Q: The target is a glutaredoxin domain-containing protein from Euplotes crassus.

Target sequence: MGCTFSQDSSGSPSKGMMKSSVDELIDTNPVMIFSKSYCPFCNKAKQLLSKLNVRYKSIELDQVREGTRMQSLLRAKSGQSTVPNIYINKQHIGGSDDLERKFHTKELHALLDQAGVSHS

Starting nanobody, numbered sequentially along the chain: QVQLQESGGGLVQPGGSLRLSCAASGSISSFDYLGWYRQAPGKQRELVAAIDNRGITDYADSVKGRFTISRDNAKNTVYLQMNSLKPEDTAVYYCTAGRDESNEHYWGQGTQVTVSS

Modelled complex:
């Protein structure tokens, strides 16, 4: 018996008591990137974090069996359907351009500090 | 299915220029991103330049200021202008395009660029 997601409001079982794999990844990784291996802007986001010596976790949605489902869950959770989809300290940051913007405004350094994440 | 075909590669002396073209068999206006990757012998394929559907670009640090990506939606073609070429730029250059939500991703067959005296 597998878990089912349902948009039906007519008594569908609540899924609020079980974490999805998306929720678990966000909760256990202070810097989390949902990515696709061929996406140039995913690479751009990763390169920015690497230049700052930030340790991050990424998952390549094009290379995992549940990737399409995870992207749908991310859309429902964040309102963003695209990759990269970035979370820091459980907060939705957005995509590559949002990460770059926070870097240039120094907000990224503050977010990483609040998350207890080492960075340059 | 969209097919991508690169052209414009060849042998060039250091300091020279080349313009790569990538012709698509269909419309490129709906792709979320277009890009150029390269692969030198014994190395991993690396991003060179990318452009998204809003015109935002990204470049590898090693090519910034020397390479320019552009697109012509009417001709369904993406370009890479490569100036001040160095021997380190020697590689097979691949055009790529993708649509994120439909998980569509395409590669060209590649074109050889050799920078040597």
């Amino acid at each position: 018996m597998g878990c089912t997601f349902s948009q039906d409001s007519s008594g569908s079982p609540s899924k609020g008591m079980m974490k999805s794999s998306v929720d678990e990844l966000i909760d256990t990784n202070p810097v989390m990137i949902f990515s696709k291996s061929y996406c140039p802007f995913c690479n751009k986001a990763k390169q920015l974090l690497s230049k700052l010596n930030v340790r991050y976790k990424s998952i390549e949605l094009d290379q995992v069996r549940e990737g399409t489902r995870m992207q749908s869950l991310l859309r429902a959770k964040s309102g963003q359907s695209t990759v990269p989809n970035i979370y820091i300290n459980k907060q939705h940051i957005g995509g590559s351009d949002d990460l770059e913007r926070k870097f240039h405004t120094k907000e990224l350094h503050a977010l990483l500090d609040q998350a207890g994440v080492s960075h340059s | 299915q969209v097919q991508l075909q690169e052209s414009g590669g060849g042998l060039v002396q250091p300091g020279g220029s080349l313009r790569l073209s990538c012709a698509a068999s269909g419309s490129i206006s709906s792709f979320d991103y277009l890009g150029w990757y390269r692969q030198a012998p014994g190395k991993q394929r690396e991003l060179v330049a990318a452009i998204d559907n809003r015109g935002i670009t990204d470049y590898a640090d090693s090519v910034k200021g020397r390479f320019t990506i552009s697109r012509d939606n009417a001709k369904n073609t993406v370009y890479l202008q490569m100036n001040s070429l160095k021997p380190e730029d020697t590689a097979v250059y691949y055009c790529t395009a993708g649509r994120d939500e439909s998980n569509e991703h395409y590669w060209g067959q590649g074109t050889q660029v050799t920078v040597s005296s």

A: Every structure and binding outcome here comes from prediction rather than measurement.

Q: What does D52N do to the nanobody?

A: It is predicted to be beneficial and becomes the template, the design that further mutations build on. This CDR2 position rests against target F41 before and after, and a neutral amide may suit that aromatic neighbor better than a charged carboxylate. The gain comes even though binder D100 loses a salt bridge to target K36 and a hydrogen bond to target Q71.

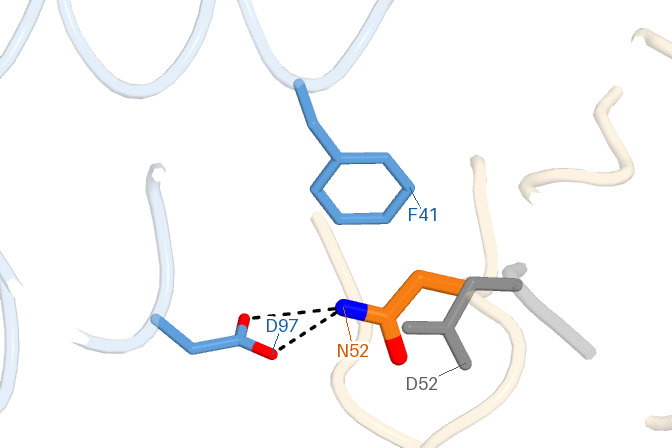
D52N is shown near target F41 and D97, with the old side chain gray, the new one orange and target residues blue. These views use one predicted model apiece and draw its polar contacts as dashes; a bond that most other predictions lack is treated as absent in the text.

Q: How does E104Y, in CDR3, compare?

A: It underperforms the template in silico. The glutamate only grazes target Y38, and the tyrosine finds no lasting partner. Contacts form elsewhere with target Q71 and D62, but binder E101 loses its salt bridge to target R75, and binder N103 its hydrogen bond to target Y38. The cost may therefore come from a shift in the loop.

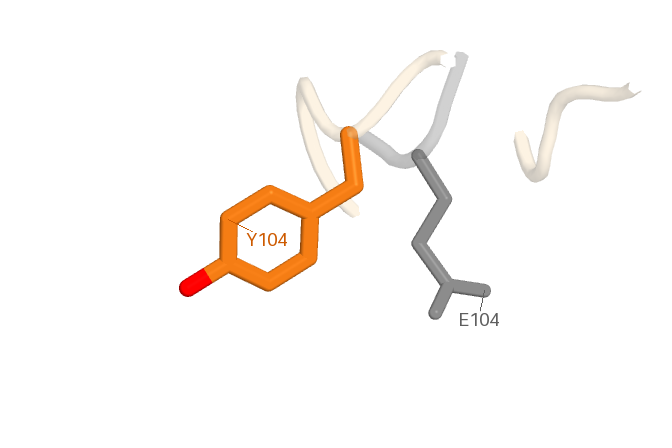
E104Y is shown, with no target residue near enough to draw.

Q: What about D100F, in the same loop?

A: Predicted affinity is much higher, and the mutation joins the template. The aspartate lies against target T82 and V83 and hydrogen-bonds to the V83 backbone. Phenylalanine gives up that bond but extends the packing to target K36, Y38 and C39, while its backbone bonds to Q71 as well as K36. Binder N103 also settles against target K36, Y38 and D62. A large nonpolar ring probably fills this patch better than a short acid.

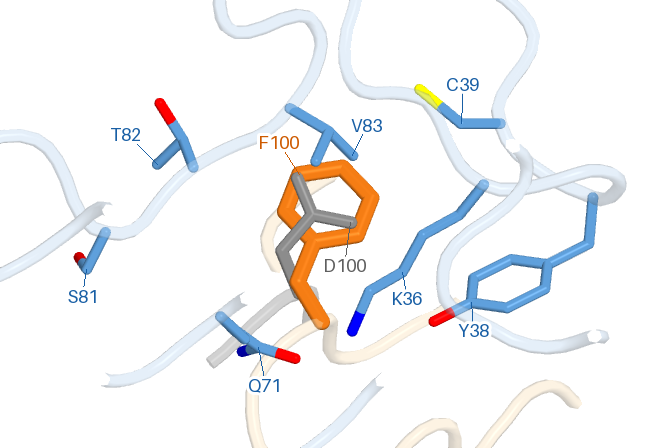
D100F is shown among target K36, Y38, C39, T82 and V83.

Q: And E104A?

A: It is computed to be strongly unfavorable, so the template stands. The glutamate has no stable contact here, and alanine merely brushes target Y38. Yet binder F100 loses its packing with target Y38, and binder N103 with target K36 and Y38. New hydrogen bonds to target S81 and K36 apparently fail to offset this indirect disturbance of CDR3.

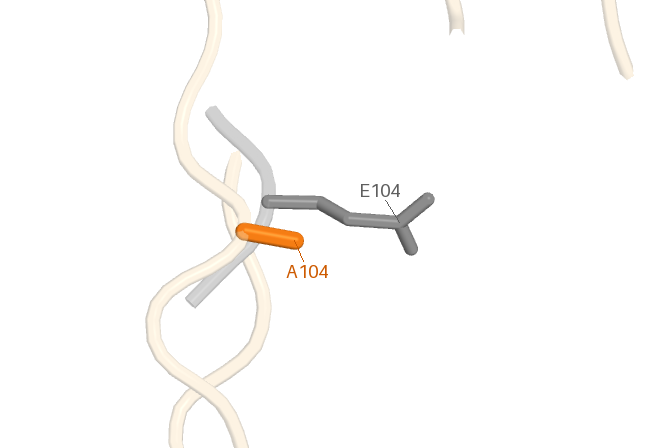
E104A is shown, with no target residue within drawing range.

Q: What happens with E101D+H105Q?

A: Predicted affinity is far lower. Shortening the acid at binder position 101 breaks the salt bridge with target R75, while glutamine at 105 still leans on target Y38 as histidine does. Lost reach and a lost ring are both plausible causes, and this trial cannot separate them.

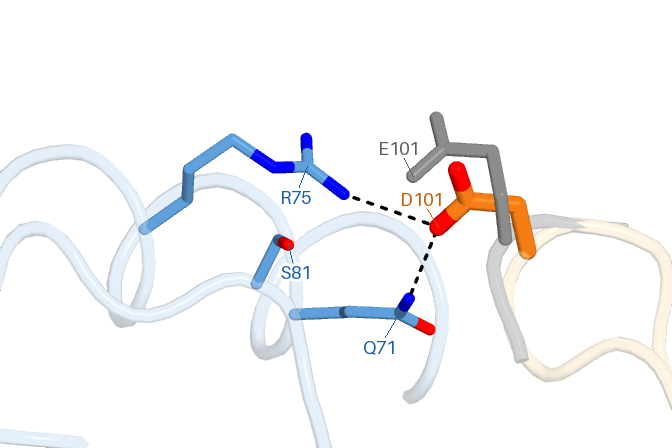
E101D is shown with target Q71, R75 and S81.

Q: Back in CDR2, how does I56G fare?

A: It is predicted to be neutral, and the template keeps isoleucine. Glycine gives up the packing against target D97, and the backbone of binder F100 loses its hydrogen bond to target Q71. Neither contact seems essential in this setting.

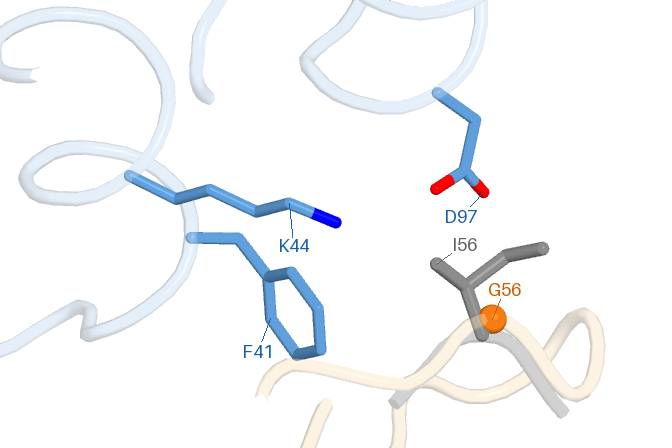
I56G is shown with target F41, K44 and D97.

Q: What comes of reversing a CDR3 charge with R99D?

A: Predicted affinity is about the same, and the mutation is not kept. Arginine only skims target Y38, whereas the aspartate hydrogen-bonds to it through its own backbone. Such a bond needs no particular side chain, which may explain why either charge is tolerated.

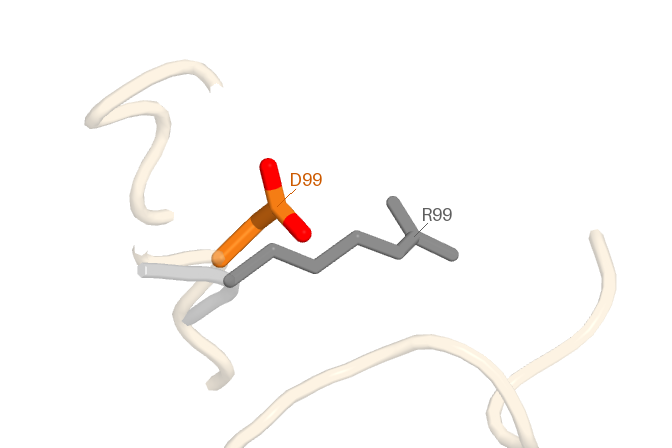
R99D is shown, with no target residue close enough to include.

Q: What about F100Y+N103T?

A: The pair is predicted to be severely deleterious. In the template, binder F100 covers the patch around target C39 and V83, while binder N103 hydrogen-bonds to target K36 and Y38. The mutant cannot be placed reliably on the target, so there are no new contacts to interpret.

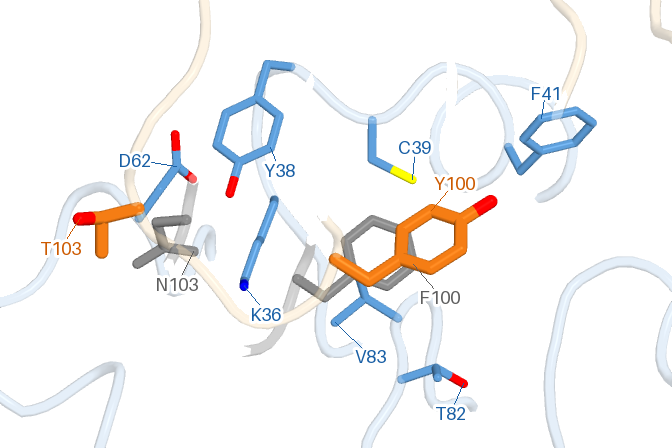
F100Y+N103T is shown with target K36, Y38, C39, D62, T82 and V83.

Q: How does Y33W, in CDR1, turn out?

A: It underperforms by a wide margin in silico. Tyrosine sits against target Y38, P40 and F41 and hydrogen-bonds to the Y38 backbone. Tryptophan keeps the packing and adds target C39, but lacks the bond. Binder F100 and N103 also lose their packing with target Y38, suggesting that the larger ring unsettles CDR3.

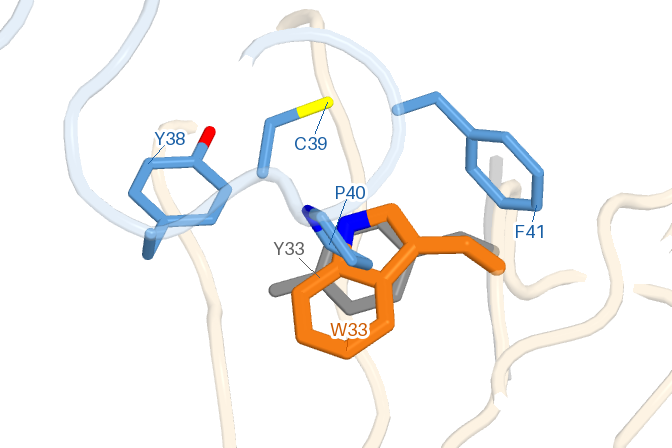
Y33W is shown against target Y38, C39, P40 and F41.

Q: And D58E+E101A?

A: That combination is computed to be unfavorable. The longer acid in CDR2 still contacts target F41 and K44, but comes near the like charge of target E100. Alanine in CDR3 removes the salt bridge to target R75. Either change could outweigh a new backbone hydrogen bond from binder Y59 to target K44.

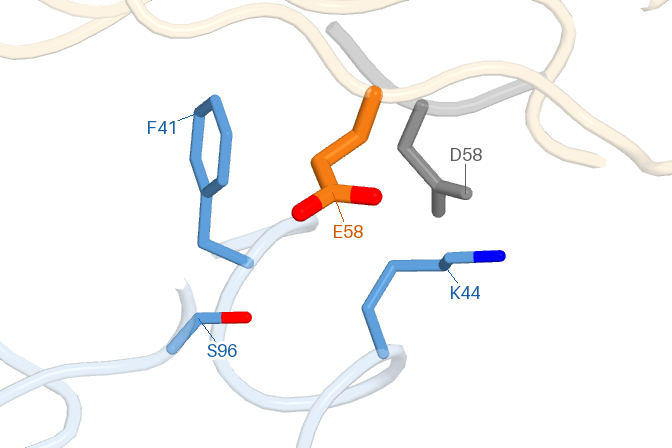
D58E is shown with target F41, K44 and S96.

Q: What does F100Y do alone?

A: Predicted affinity is lower, though the drop is smaller than with N103T alongside. Tyrosine packs against the same target residues as phenylalanine and loses the backbone hydrogen bond to target Q71. That bond also disappears in the neutral I56G trial, so it is a weak explanation. The added hydroxyl may instead be awkward to accommodate in this patch.

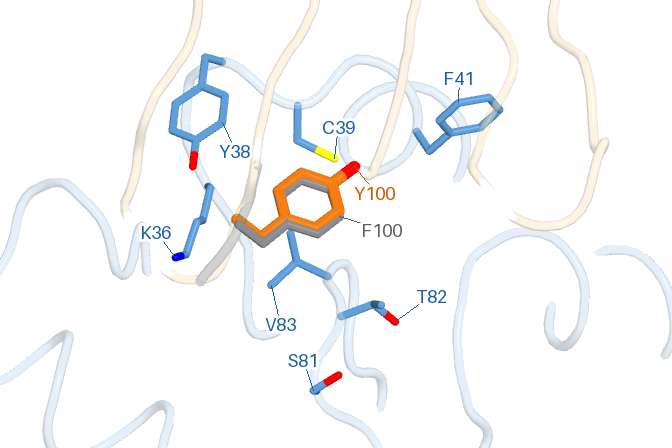
F100Y is shown among target K36, Y38, C39, T82 and V83.

Q: How about Y33W+H105M?

A: It is predicted to be strongly deleterious, like Y33W alone. Methionine preserves the histidine's contact with target Y38, but tryptophan now packs only against target P40 and F41. Binder F100 again loses its packing with target Y38, and binder I56 loses its own with target D97. H105M offers no evident rescue.

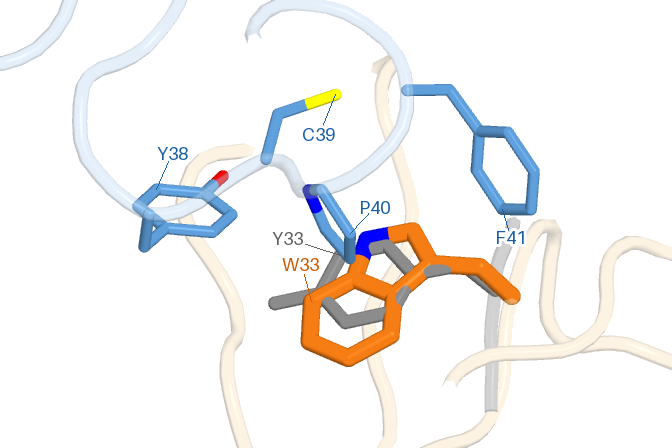
Y33W is shown beside target Y38, C39, P40 and F41.

Q: What if the CDR2 arginine changes position, with N52R+R54Q?

A: Predicted affinity falls sharply, and no dependable binding arrangement emerges. Glutamine lacks the charge that pairs binder R54 with target D97, and arginine may be too bulky where binder N52 meets target F41. Both are inferences from the template's contacts.

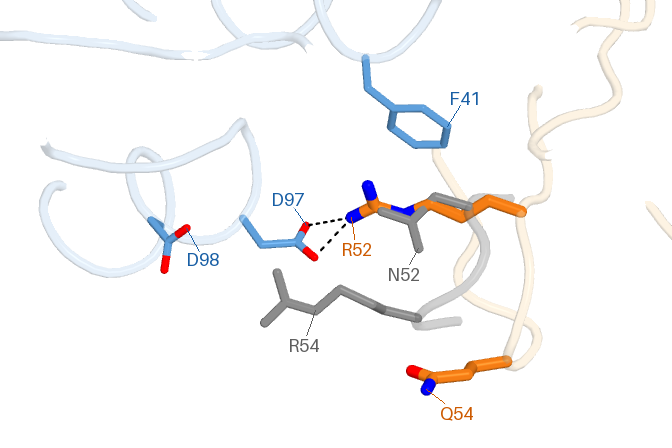
N52R+R54Q is shown with target F41, D97 and D98.

Q: What is the result of T57K+N103G?

A: It is computed to be highly unfavorable. In CDR2, position 57 loses its backbone hydrogen bond to target K44 and puts a positive charge near that lysine. In CDR3, glycine gives up the asparagine's hydrogen bonds to target K36 and Y38 and its packing against those residues and D62. It may also loosen the loop, but neither mutation is isolated.

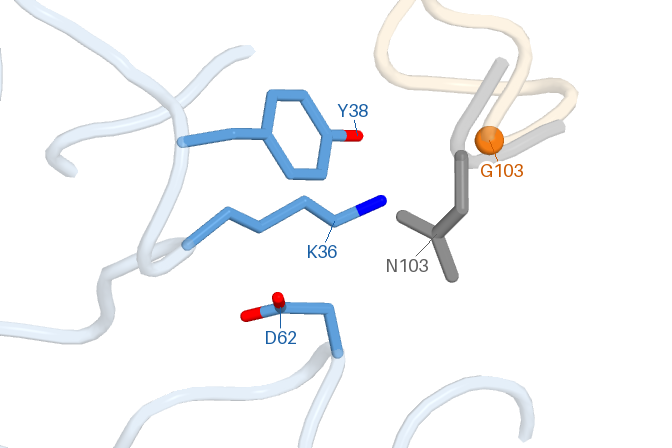
N103G is shown with target K36, Y38 and D62.

Q: And T57E by itself?

A: It performs on a par with the template in silico and is not carried forward. The backbone bond to target K44 goes here too, so it seems dispensable. That makes N103G a plausible cause of the previous result, although a penalty specific to lysine remains possible.

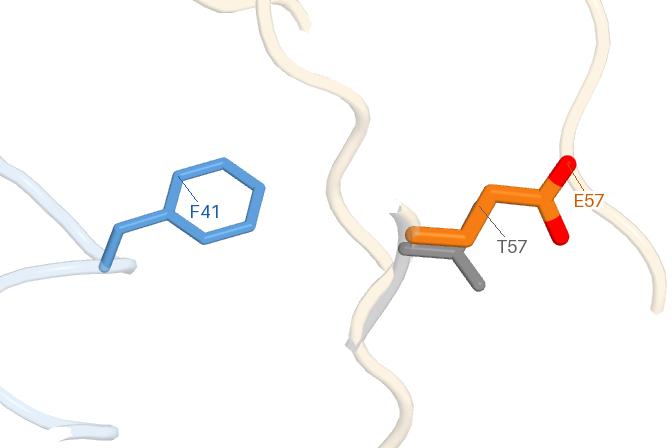
T57E is shown near target F41.

Q: What does Y33F+E104A give?

A: The pair outperforms the template in silico and replaces it. Phenylalanine loses the hydrogen bond to the target Y38 backbone, but keeps the packing against Y38, P40 and F41 and adds C39. A compact nonpolar ring plausibly suits that surface. Binder position 104 has no persistent contact before or after. Since E104A alone is computed to be strongly unfavorable and Y33F is never tried alone, the gain belongs to the combination.

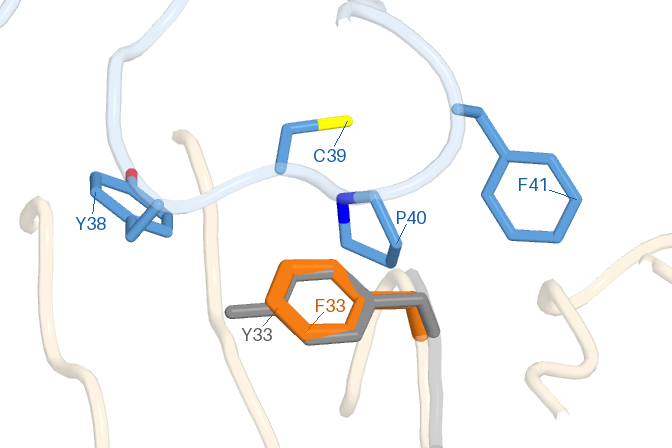
Y33F is shown against target Y38, C39, P40 and F41.

Q: How does R54G+I56G fare on that template?

A: Predicted affinity is far lower. The glycines remove both the salt bridge and the packing at target D97, and a new hydrogen bond to it from binder N52 does not appear to compensate. Binder F100 also loses packing with target K36 and Y38. I56G is neutral on the earlier template, which points toward the arginine's loss, though the two glycines together may make CDR2 too flexible.

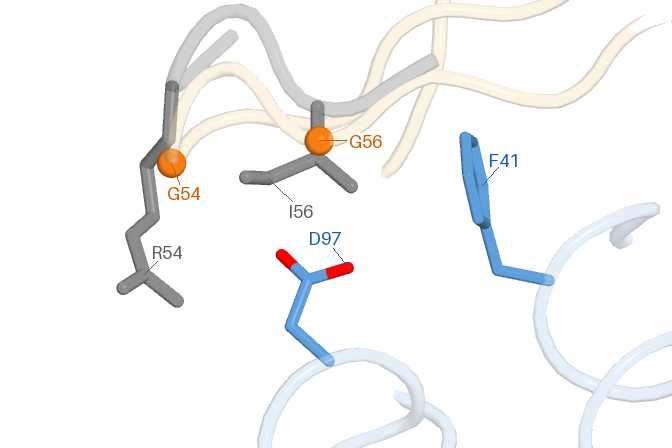
R54G+I56G is shown with target F41 and D97.

Q: Which design comes out best overall?

A: The one carrying Y33F+D52N+D100F+E104A. It far outperforms the starting nanobody in silico, and its interface is predicted with confidence.

Final sequence: QVQLQESGGGLVQPGGSLRLSCAASGSISSFDFLGWYRQAPGKQRELVAAINNRGITDYADSVKGRFTISRDNAKNTVYLQMNSLKPEDTAVYYCTAGRFESNAHYWGQGTQVTVSS

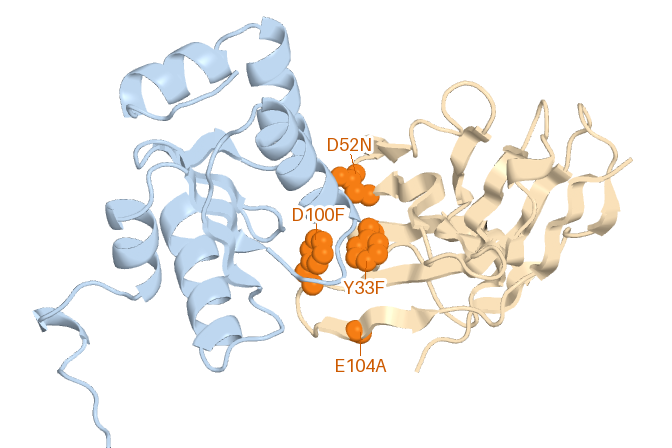
The final complex is shown with the target pale blue, the binder pale orange and side chains that differ from the start as orange spheres.

Q: So what does this target want from a binder?

A: The predictions favor plain aromatic rings around target Y38 and C39. Binder F100, the clearest single gain, also reaches target K36, T82 and V83. Binder F33, favored together with A104, covers target P40 and F41, a surface that binder L47 and A50 share. Beside target F41, neutral asparagine at binder position 52 is preferred to aspartate.

Around that core, the favored design keeps binder R54 paired with target D97, binder N103 hydrogen-bonded to target K36 and Y38, binder D58 against target F41 and K44, and binder H105 against target Y38. Support for these comes from paired mutations, so their individual weight is uncertain. The same holds for binder E101, whose salt bridge to target R75 is not among the final contacts. Binder positions 56, 57 and 99 each tolerate the single mutation tried.

On the binder, the predictions argue against tryptophan at 33, tyrosine at 100, and stripping away the side chains that meet target D97. They also call for care at position 104, where a residue that hardly meets the target still appears to influence how CDR3 sits.